# Tuning a minibinder against a SAV-6107-like HEPN domain

The target is a SAV-6107-like HEPN domain-containing protein from Actinomycetes, and the sequence shown may be just one domain of it.

Target sequence: MVHSILSTGGTGVPPAPVSRSAVSLVSHARSVLAEAVDAPSAAERFRLAHLSALRTAAALLAERARPASGPRRLRSAWVLIDSTAPEFSDWAAYFASGAGKREAIEAGSVNVVTSRDADDQLRAAFDFLRIVEGSLGLLAEPIAS

The site spans helices and loops. Its helical part mixes nonpolar Leu25, Leu54, Ala58, Ala77, Leu80 and Ala107 with charged Glu44, Arg47, Arg55, Arg102, Glu103 and Glu106. An arginine-rich loop runs from Arg66 to Arg75 and includes Leu74. The binder is a 64-residue minibinder that meets the site with its first two helices.

Starting binder: MDEEDEEIIKRVLKIARKYSSKPSEKQIIRLVEEPIFLVDLPEDVKLDKKRIKRLAKEVKKRFK

Predicted complex (target, then binder):
Amino acid sequence: MVHSILSTGGTGVPPAPVSRSAVSLVSHARSVLAEAVDAPSAAERFRLAHLSALRTAAALLAERARPASGPRRLRSAWVLIDSTAPEFSDWAAYFASGAGKREAIEAGSVNVVTSRDADDQLRAAFDFLRIVEGSLGLLAEPIAS
Amino acid sequence: MDEEDEEIIKRVLKIARKYSSKPSEKQIIRLVEEPIFLVDLPEDVKLDKKRIKRLAKEVKKRFK
């Protein structure tokens, strides 16, 4: 008798297990996003929003890509999403288009984004985090009393 | 110097040379702290401070 599975309050059936790395990366992405909300300049807000999106992408890839054996190598998260999580390819393309601006800001170029650019990036990073959290089954309410 | 560190240094040099004629130590440290993500190292969500400083020093040394 499975009468309670669909109506179980508090959700007693978790989704498939996610790695500790993915949970940690989502937590860091959320923390960076909160910092972006309070950033004092458009450049800093854009930089932090894009960095949050990178952590979100890493969480997604931690669940979808197997770890490489042997020596590690630097790879673009956005390129890897195209091959390992193609349902997120539009998101990857969006954040890839912003990577140059984030790198410029990190190297000291502060006039490469407007406040509108920064606010758009912040909204996109928030939406991407929420969608990835949903995909990984991580949207449980933290208030479980 | 391991292969991952060398790749990070080369990448940071490429970015710094593209946008600056003389990046400050702070700018170099920031670029090392926030590299293009290394998705093959998910447990490395943060770089330790000693590694960051060592890589930034090498970037500054190699920058012209």

All structures and binding effects described here come from computation, not experiment. Each variant is built on, and compared with, the best design so far, called the template. Its mutations arrive together, so none can take sole credit or blame. Below, target residues are labelled as such, and all others belong to the binder.

## p.Pro35Gly and p.Glu43Tyr

Both positions lie in helix 2. Pro35 has no steady contact, while Glu43 forms a salt bridge with target Arg72. It would seem from the prediction that these mutations leave affinity higher, and the variant becomes the template.

Tyr43 rests against target Pro67 and Arg72 and hydrogen-bonds to the backbone of target Ala68. Gly35 only grazes target Leu74, and Leu41 gains contacts with target Leu61 and Ala77. The ring probably offers the loop more surface, and removing proline may relax the helix.

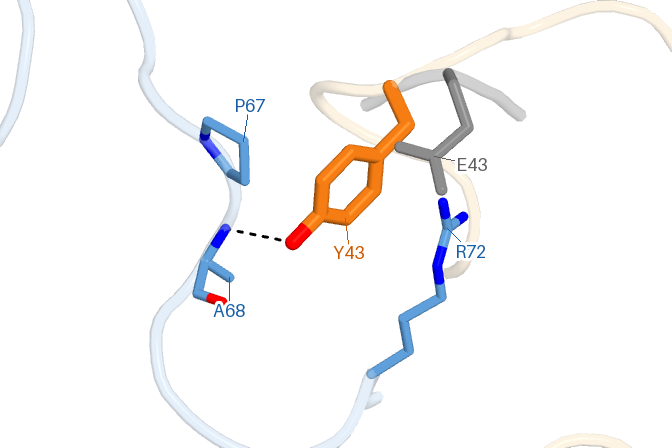
p.Glu43Tyr near target Pro67, Ala68 and Arg72, with the old binder laid onto the new pose; close-ups show old side chains gray, new ones orange and target residues blue. Here and below, any dashes link polar atoms that lie close in one sampled model; some don't hold up in repeat predictions, and the text doesn't count them.

## p.Ile15Arg, p.Glu34Phe and p.Tyr43Asn

Ile15 in helix 1 leans on target Glu103, Glu34 in helix 2 pairs with target Arg102, and Tyr43 holds the loop. Predicted binding after these mutations is weaker.

The variant cannot be placed reliably, so its contacts are unknown. Giving up both a salt bridge and the tyrosine ring is a plausible cause.

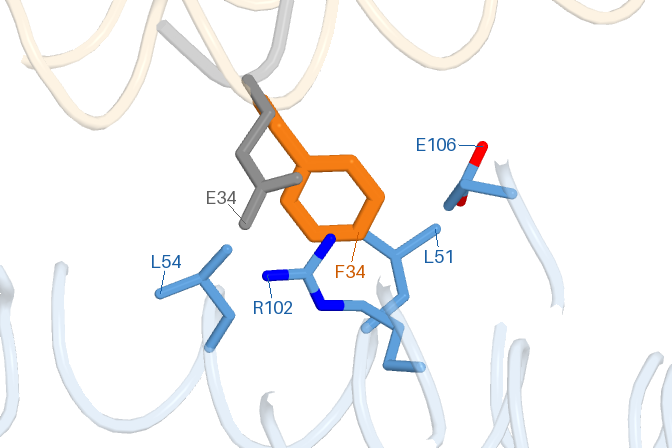
p.Glu34Phe with target Leu54, Arg102 and Glu106.

## p.Glu34Gln, p.Phe37Trp and p.Val45Asp

Glu34 pairs with target Arg102, and Phe37 in helix 2 covers target Leu25, Leu54, Arg55 and Ala58. Val45, in a loop, brushes target Leu25. The computed binding call is a loss.

Gln34 keeps only a neutral hydrogen bond to target Arg102, and Asp45 skims target His28. Trp37 reaches target Leu25 and Arg55 but misses the other two, suggesting that its larger ring fits less well.

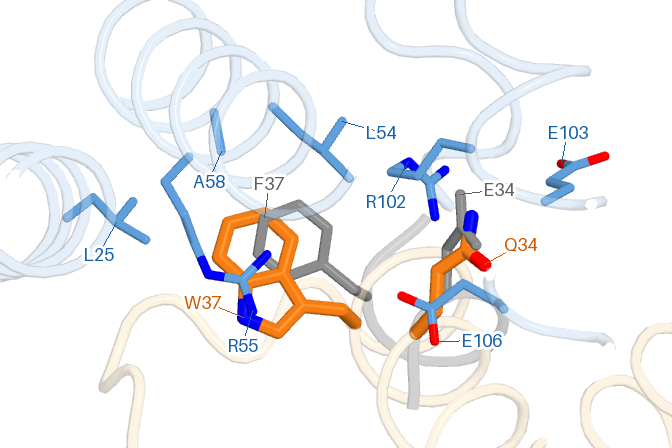
p.Phe37Trp and p.Glu34Gln with target Leu25, Arg55 and Arg102.

## p.Arg11Phe, p.Pro42Leu and p.Tyr43Glu

Arg11 in helix 1 touches target Leu74 and pairs with target Glu103. Pro42 in helix 2 meets target Leu61 and Ala65, beside the loop-binding Tyr43. According to the prediction, this variant binds far worse than the template.

No trustworthy pose emerges. Undoing the earlier tyrosine may contribute, but there are no contacts to confirm it.

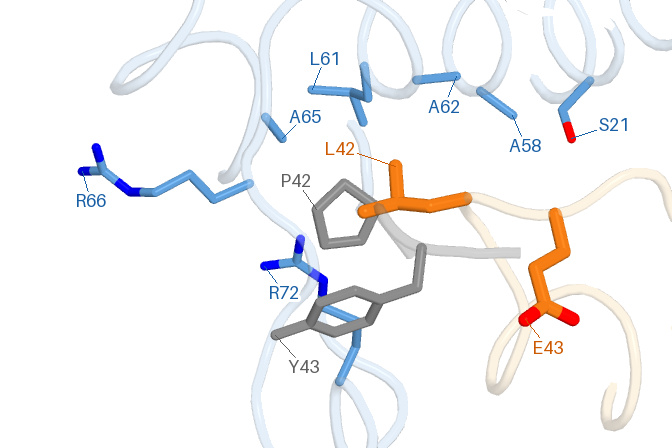
p.Pro42Leu and p.Tyr43Glu with target Leu61, Ala65 and Arg72.

## p.Arg11His, p.Gln27Asn and p.Pro42Ile

Arg11 and Pro42 change again, along with Gln27, which sits in helix 2 against target Ala107. Modelled binding is enhanced by this combination, which becomes the template.

His11 keeps target Leu74 without the salt bridge, Asn27 keeps target Ala107, and Ile42 touches target Leu61. Tyr19 gains a hydrogen bond to the backbone of target Gly100, while Tyr43 loses its own to target Ala68. These mixed changes do not clearly explain the gain.

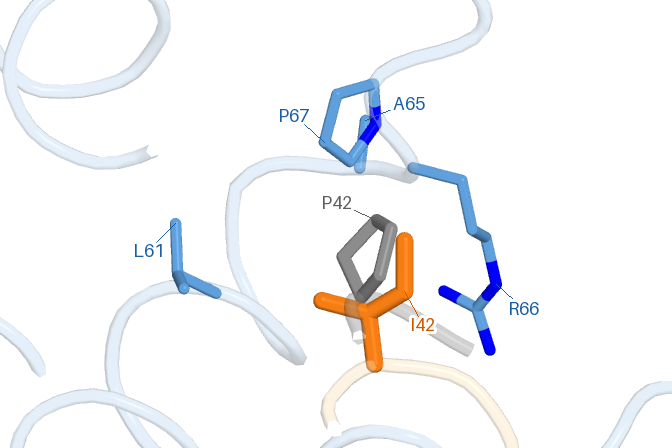
p.Pro42Ile with target Leu61, Ala65 and Pro67.

## p.Ser20Gly, p.Phe37Gln and p.Leu38Phe

Ser20, in a loop, grazes target Ala107. In helix 2, Phe37 lies on target Leu54 and Arg55, and Leu38 on target Leu74. It would seem that these mutations leave predicted affinity much lower.

Gly20 has no stable contact, and Gln37 only hydrogen-bonds to target Arg55. Phe38 reaches both target leucines, yet apparently cannot make up for the ring missing next door.

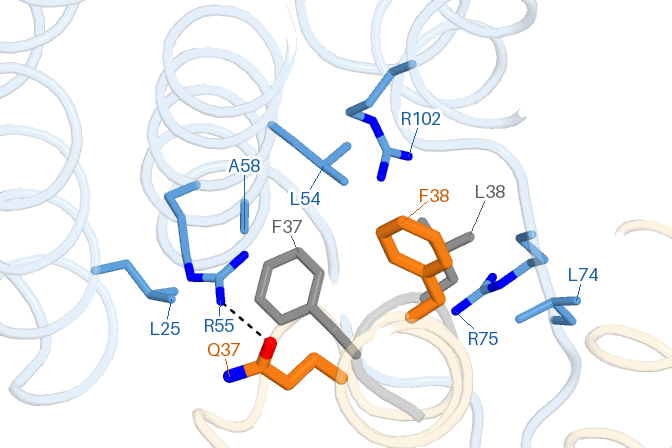
p.Leu38Phe and p.Phe37Gln with target Leu54, Arg55 and Leu74.

## p.Glu4Asp, p.Ala16Leu and p.Ser20Ala

In helix 1, Glu4 just reaches target Arg72 and Ala16 has no lasting contact. Ser20 grazes target Ala107. Binding after these mutations is predicted to be stronger, and all three are carried forward.

Asp4 forms a salt bridge with target Arg72, and Leu16 settles on target Ala107, which Ala20 still only brushes. The Tyr19 backbone also hydrogen-bonds to target Ser109. The new charge pair and nonpolar contact probably secure both ends of helix 1.

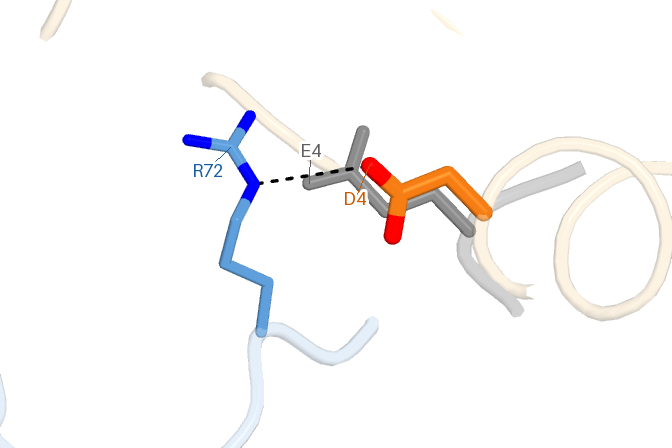
p.Glu4Asp with target Arg72.

## p.Ile15Thr and p.Arg30Val

Ile15 touches target Glu103. Arg30 in helix 2 pairs with target Glu44 while lying against the like-charged target Arg47. The predicted binding call is a large loss.

Thr15 keeps its contact, but Val30 touches only target Glu106. The lost salt bridge likely outweighs any relief from repulsion, though the smaller, more polar threonine may also cost something.

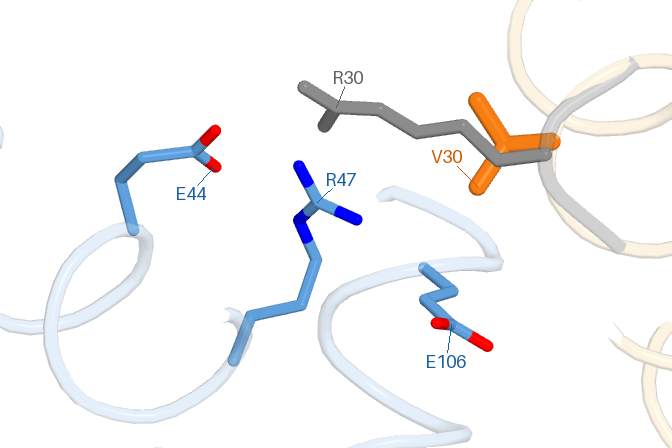
p.Arg30Val with target Glu44, Arg47 and Glu106.

## p.His11Val, p.Leu31Arg and p.Asp40Val

His11 touches target Leu74. In helix 2, Leu31 lies on target Glu106 and Ala107, and Asp40 pairs with target Arg72. According to the prediction, the variant binds much worse than the template.

Its placement is uncertain. A long, charged arginine may suit the space at 31 poorly, and valine at 40 cannot form a salt bridge.

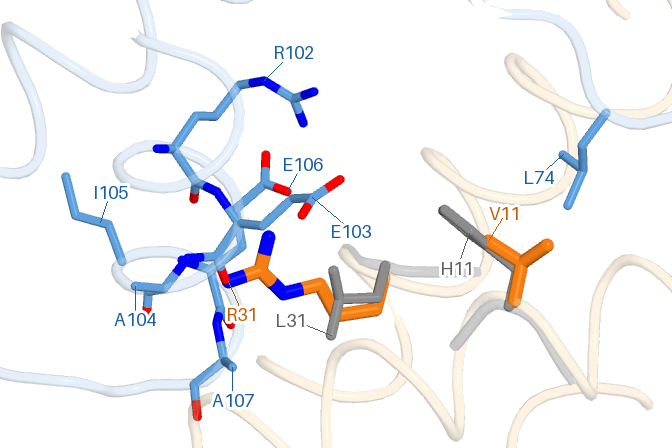
p.Leu31Arg and p.His11Val with target Leu74, Glu106 and Ala107, the variant laid onto the earlier design's pose.

## p.Arg30Ala, p.Leu31Phe and p.Glu34Arg

Arg30 and Glu34 pair with target Glu44 and Arg102 respectively, and Leu31 meets target Glu106 and Ala107. Computed binding is greatly diminished by these mutations.

No dependable pose is found. The likely problem is that both charge pairs disappear, with a positive charge now placed where target Arg102 could repel it.

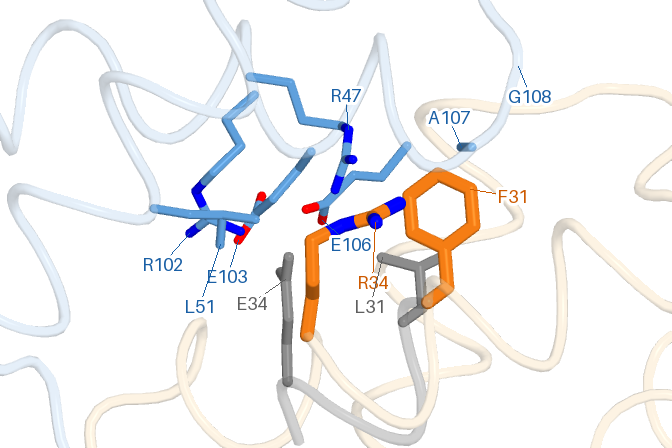
p.Glu34Arg and p.Leu31Phe with target Arg102, Glu106 and Ala107, the variant laid onto the earlier design's pose.

## p.Glu7Ile, p.Glu34Asp and p.Val39Leu

Glu7 in helix 1 and Val39 in helix 2 both touch target Leu74, and the Val39 backbone hydrogen-bonds to target Arg75. Glu34 pairs with target Arg102, close to target Glu106. It would seem that these mutations leave modelled affinity higher, making this the new template.

Ile7 spans target Arg72 and Leu74, Leu39 stays on that leucine without the hydrogen bond, and Asp34 preserves the salt bridge. Leu41 gains target Leu80, and Ile42 trades target Leu61 for target Arg75. More nonpolar cover around the loop, with the charge at 34 intact, probably helps.

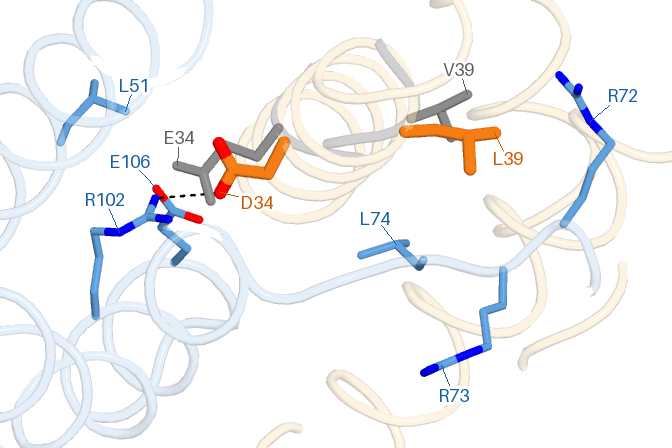
p.Glu34Asp and p.Val39Leu with target Leu74, Arg102 and Glu106.

## p.Leu16Glu, p.Asp40Leu and p.Leu41Phe

Leu16 rests on target Ala107, and Asp40 now only skims target Arg66. Leu41 in helix 2 nestles among target Ala58, Ala77 and Leu80, its backbone hydrogen-bonded to target Arg66. Predicted binding after these mutations is far weaker.

Glu16 hardly reaches its former partner, and Leu40 finds none. Phe41 lies on target Ala58 and Leu61 instead, suggesting that a ring cannot sit where leucine does.

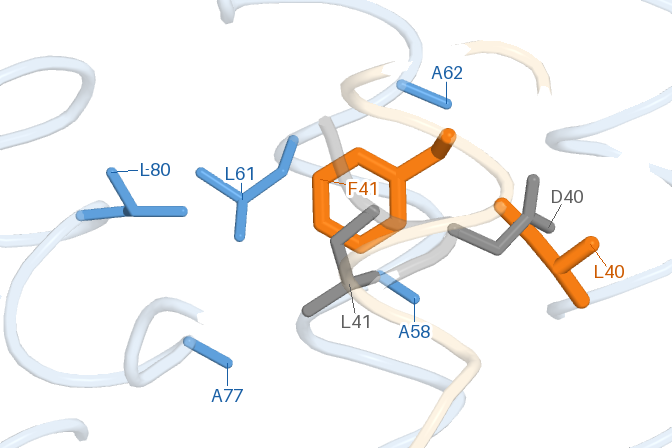
p.Leu41Phe and p.Asp40Leu with target Ala58, Leu61, Ala77 and Leu80.

## p.Asp34Asn, p.Phe37Tyr and p.Leu41Arg

Asp34 pairs with target Arg102, Phe37 covers target Leu25, Leu54, Arg55 and Ala58, and Leu41 occupies its nonpolar patch. The computed binding call is a heavy loss.

The pose shifts. Asn34 hydrogen-bonds to target Glu106, Tyr37 retains only target Arg55, and Arg41 lies on target Ala68 near the like-charged target Arg75. Two nonpolar anchors and a salt bridge go at once, which likely explains the drop.

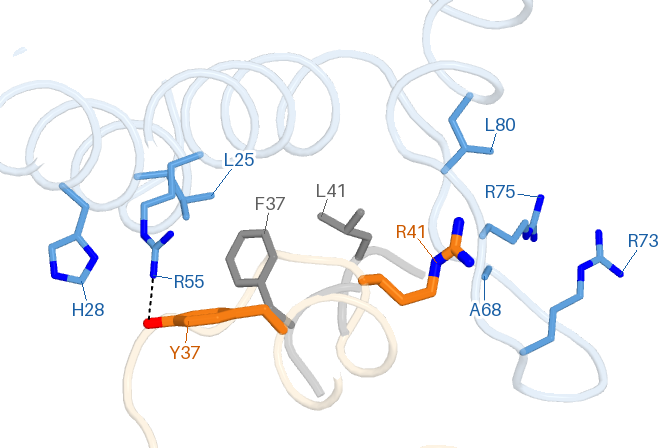
p.Leu41Arg and p.Phe37Tyr with target Arg55, Ala68 and Arg75.

## p.Asp4Leu, p.Ile7Val and p.Tyr19Ile

Along helix 1, Asp4 pairs with target Arg72, Ile7 touches target Arg72 and Leu74, and Tyr19 covers target Glu103, Ala104 and Ala107. According to the prediction, this variant binds far worse than the template.

It has no reliable pose. Removing a charge and shrinking two side chains may loosen the whole helix.

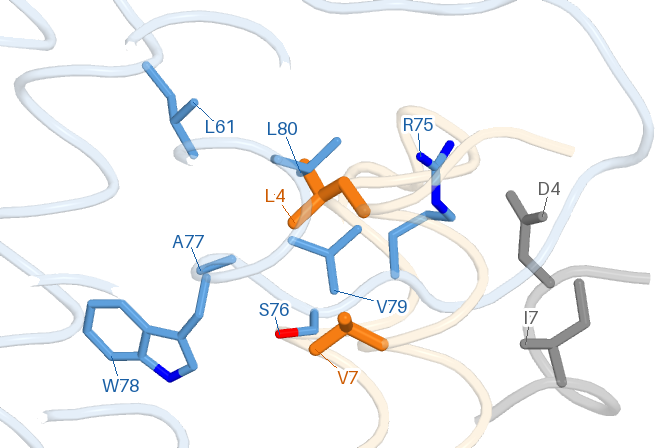
p.Ile7Val and p.Asp4Leu with target Arg75, Ala77 and Leu80, the variant laid onto the earlier design's pose.

## p.Asn27Gln, p.Gly35Ala and p.Ile42Ala

Asn27 hydrogen-bonds to the backbone of target Glu106, Gly35 grazes target Leu74, and Ile42 contacts target Ala68, Arg75 and Leu80. Modelled binding is diminished by these mutations.

Gln27 touches target Ala107 but lacks the hydrogen bond, and Ala35 makes the same faint contact as glycine. Ala42 only skims the loop, probably being too small to fill the space.

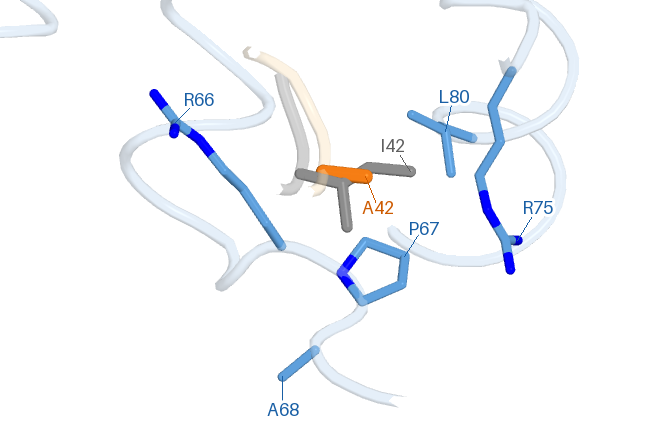
p.Ile42Ala with target Ala68, Arg75 and Leu80.

## p.Ile15Val, p.Leu16Phe and p.Leu38Glu

Ile15 and Leu16 touch target Glu103 and Ala107 respectively, while Leu38 spans target Leu54 and Leu74. It would seem that these mutations leave predicted affinity lower.

Val15 and Phe16 keep their partners, but Glu38 loses target Leu54. A charge beside these leucines is probably unfavorable, and a new salt bridge from Lys18 to target Glu103 does not compensate.

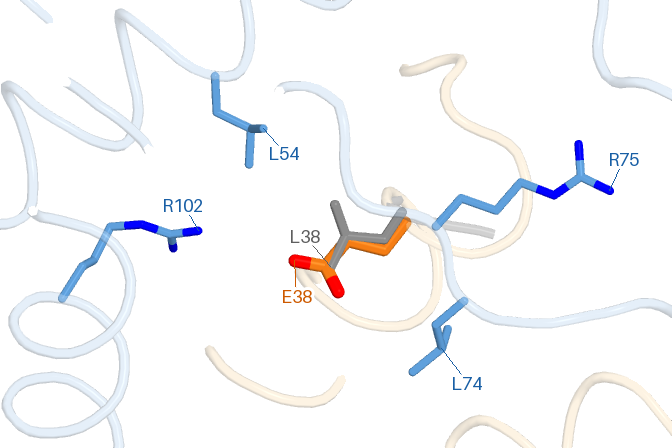
p.Leu38Glu with target Leu54 and Leu74.

## p.Phe37Tyr and p.Leu41Asn

Phe37 and Leu41 cover adjoining, largely nonpolar patches that share target Ala58. Binding after these mutations is predicted to be much weaker.

Tyr37 scarcely reaches target Arg55. Asn41 touches target Ala77 and hydrogen-bonds to the backbone of target Arg75. Asp34 is unchanged this time, so the changes at 37 and 41 suffice for a large loss, probably because polar groups suit these patches poorly.

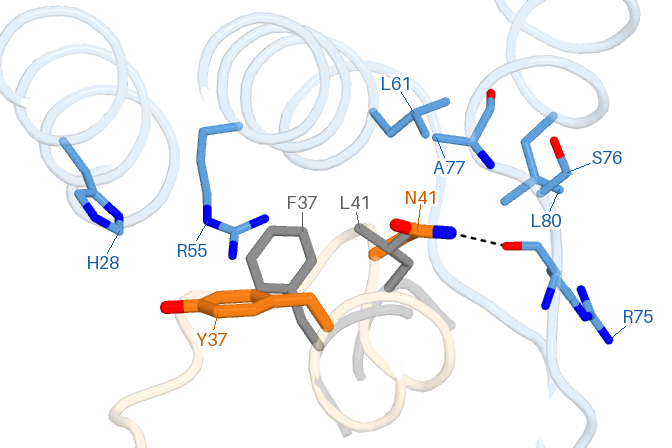
p.Leu41Asn and p.Phe37Tyr with target Arg55, Arg75 and Ala77.

## The resulting design

The best design is the template completed by p.Glu7Ile, p.Glu34Asp and p.Val39Leu. It also carries p.Glu4Asp, p.Arg11His, p.Ala16Leu, p.Ser20Ala, p.Gln27Asn, p.Pro35Gly, p.Pro42Ile and p.Glu43Tyr. It is predicted to bind far better than the starting binder, with a confidently modelled interface.

Final binder: MDEDDEIIIKHVLKILRKYASKPSEKNIIRLVEDGIFLLDLIYDVKLDKKRIKRLAKEVKKRFK

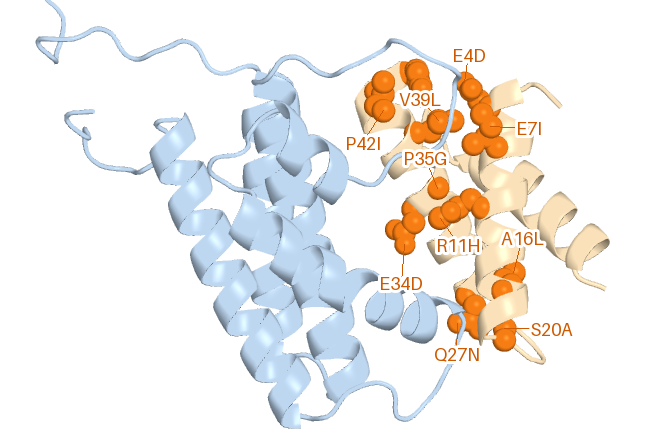
The whole final complex, with the target pale blue, the binder pale orange and side chains that differ from the start as orange spheres.

## What this target wants from a binder

The predictions favor a nonpolar face on helix 2: Phe37 over target Leu25, Leu54 and Ala58, Leu38 between target Leu54 and Leu74, and Leu41 against target Ala58, Ala77 and Leu80. Around the target's loop, they favor Ile7, His11 and Leu39 on its Leu74, Ile42 by its Arg75, and Tyr43 along its Arg72. Leu16, Tyr19 and Leu31 cover target Ala107, with Ile15 on target Glu103 and Asn27 bonded to the target backbone nearby.

They also favor three charge pairs: Asp4 with target Arg72, Arg30 with target Glu44, and an acid at 34 with target Arg102.

The changes to avoid, judging from these combined mutations, are polar or bulkier replacements at 37, 38 and 41, loss of those three charges, removal of the rings at 19 and 43, and alanine at 42.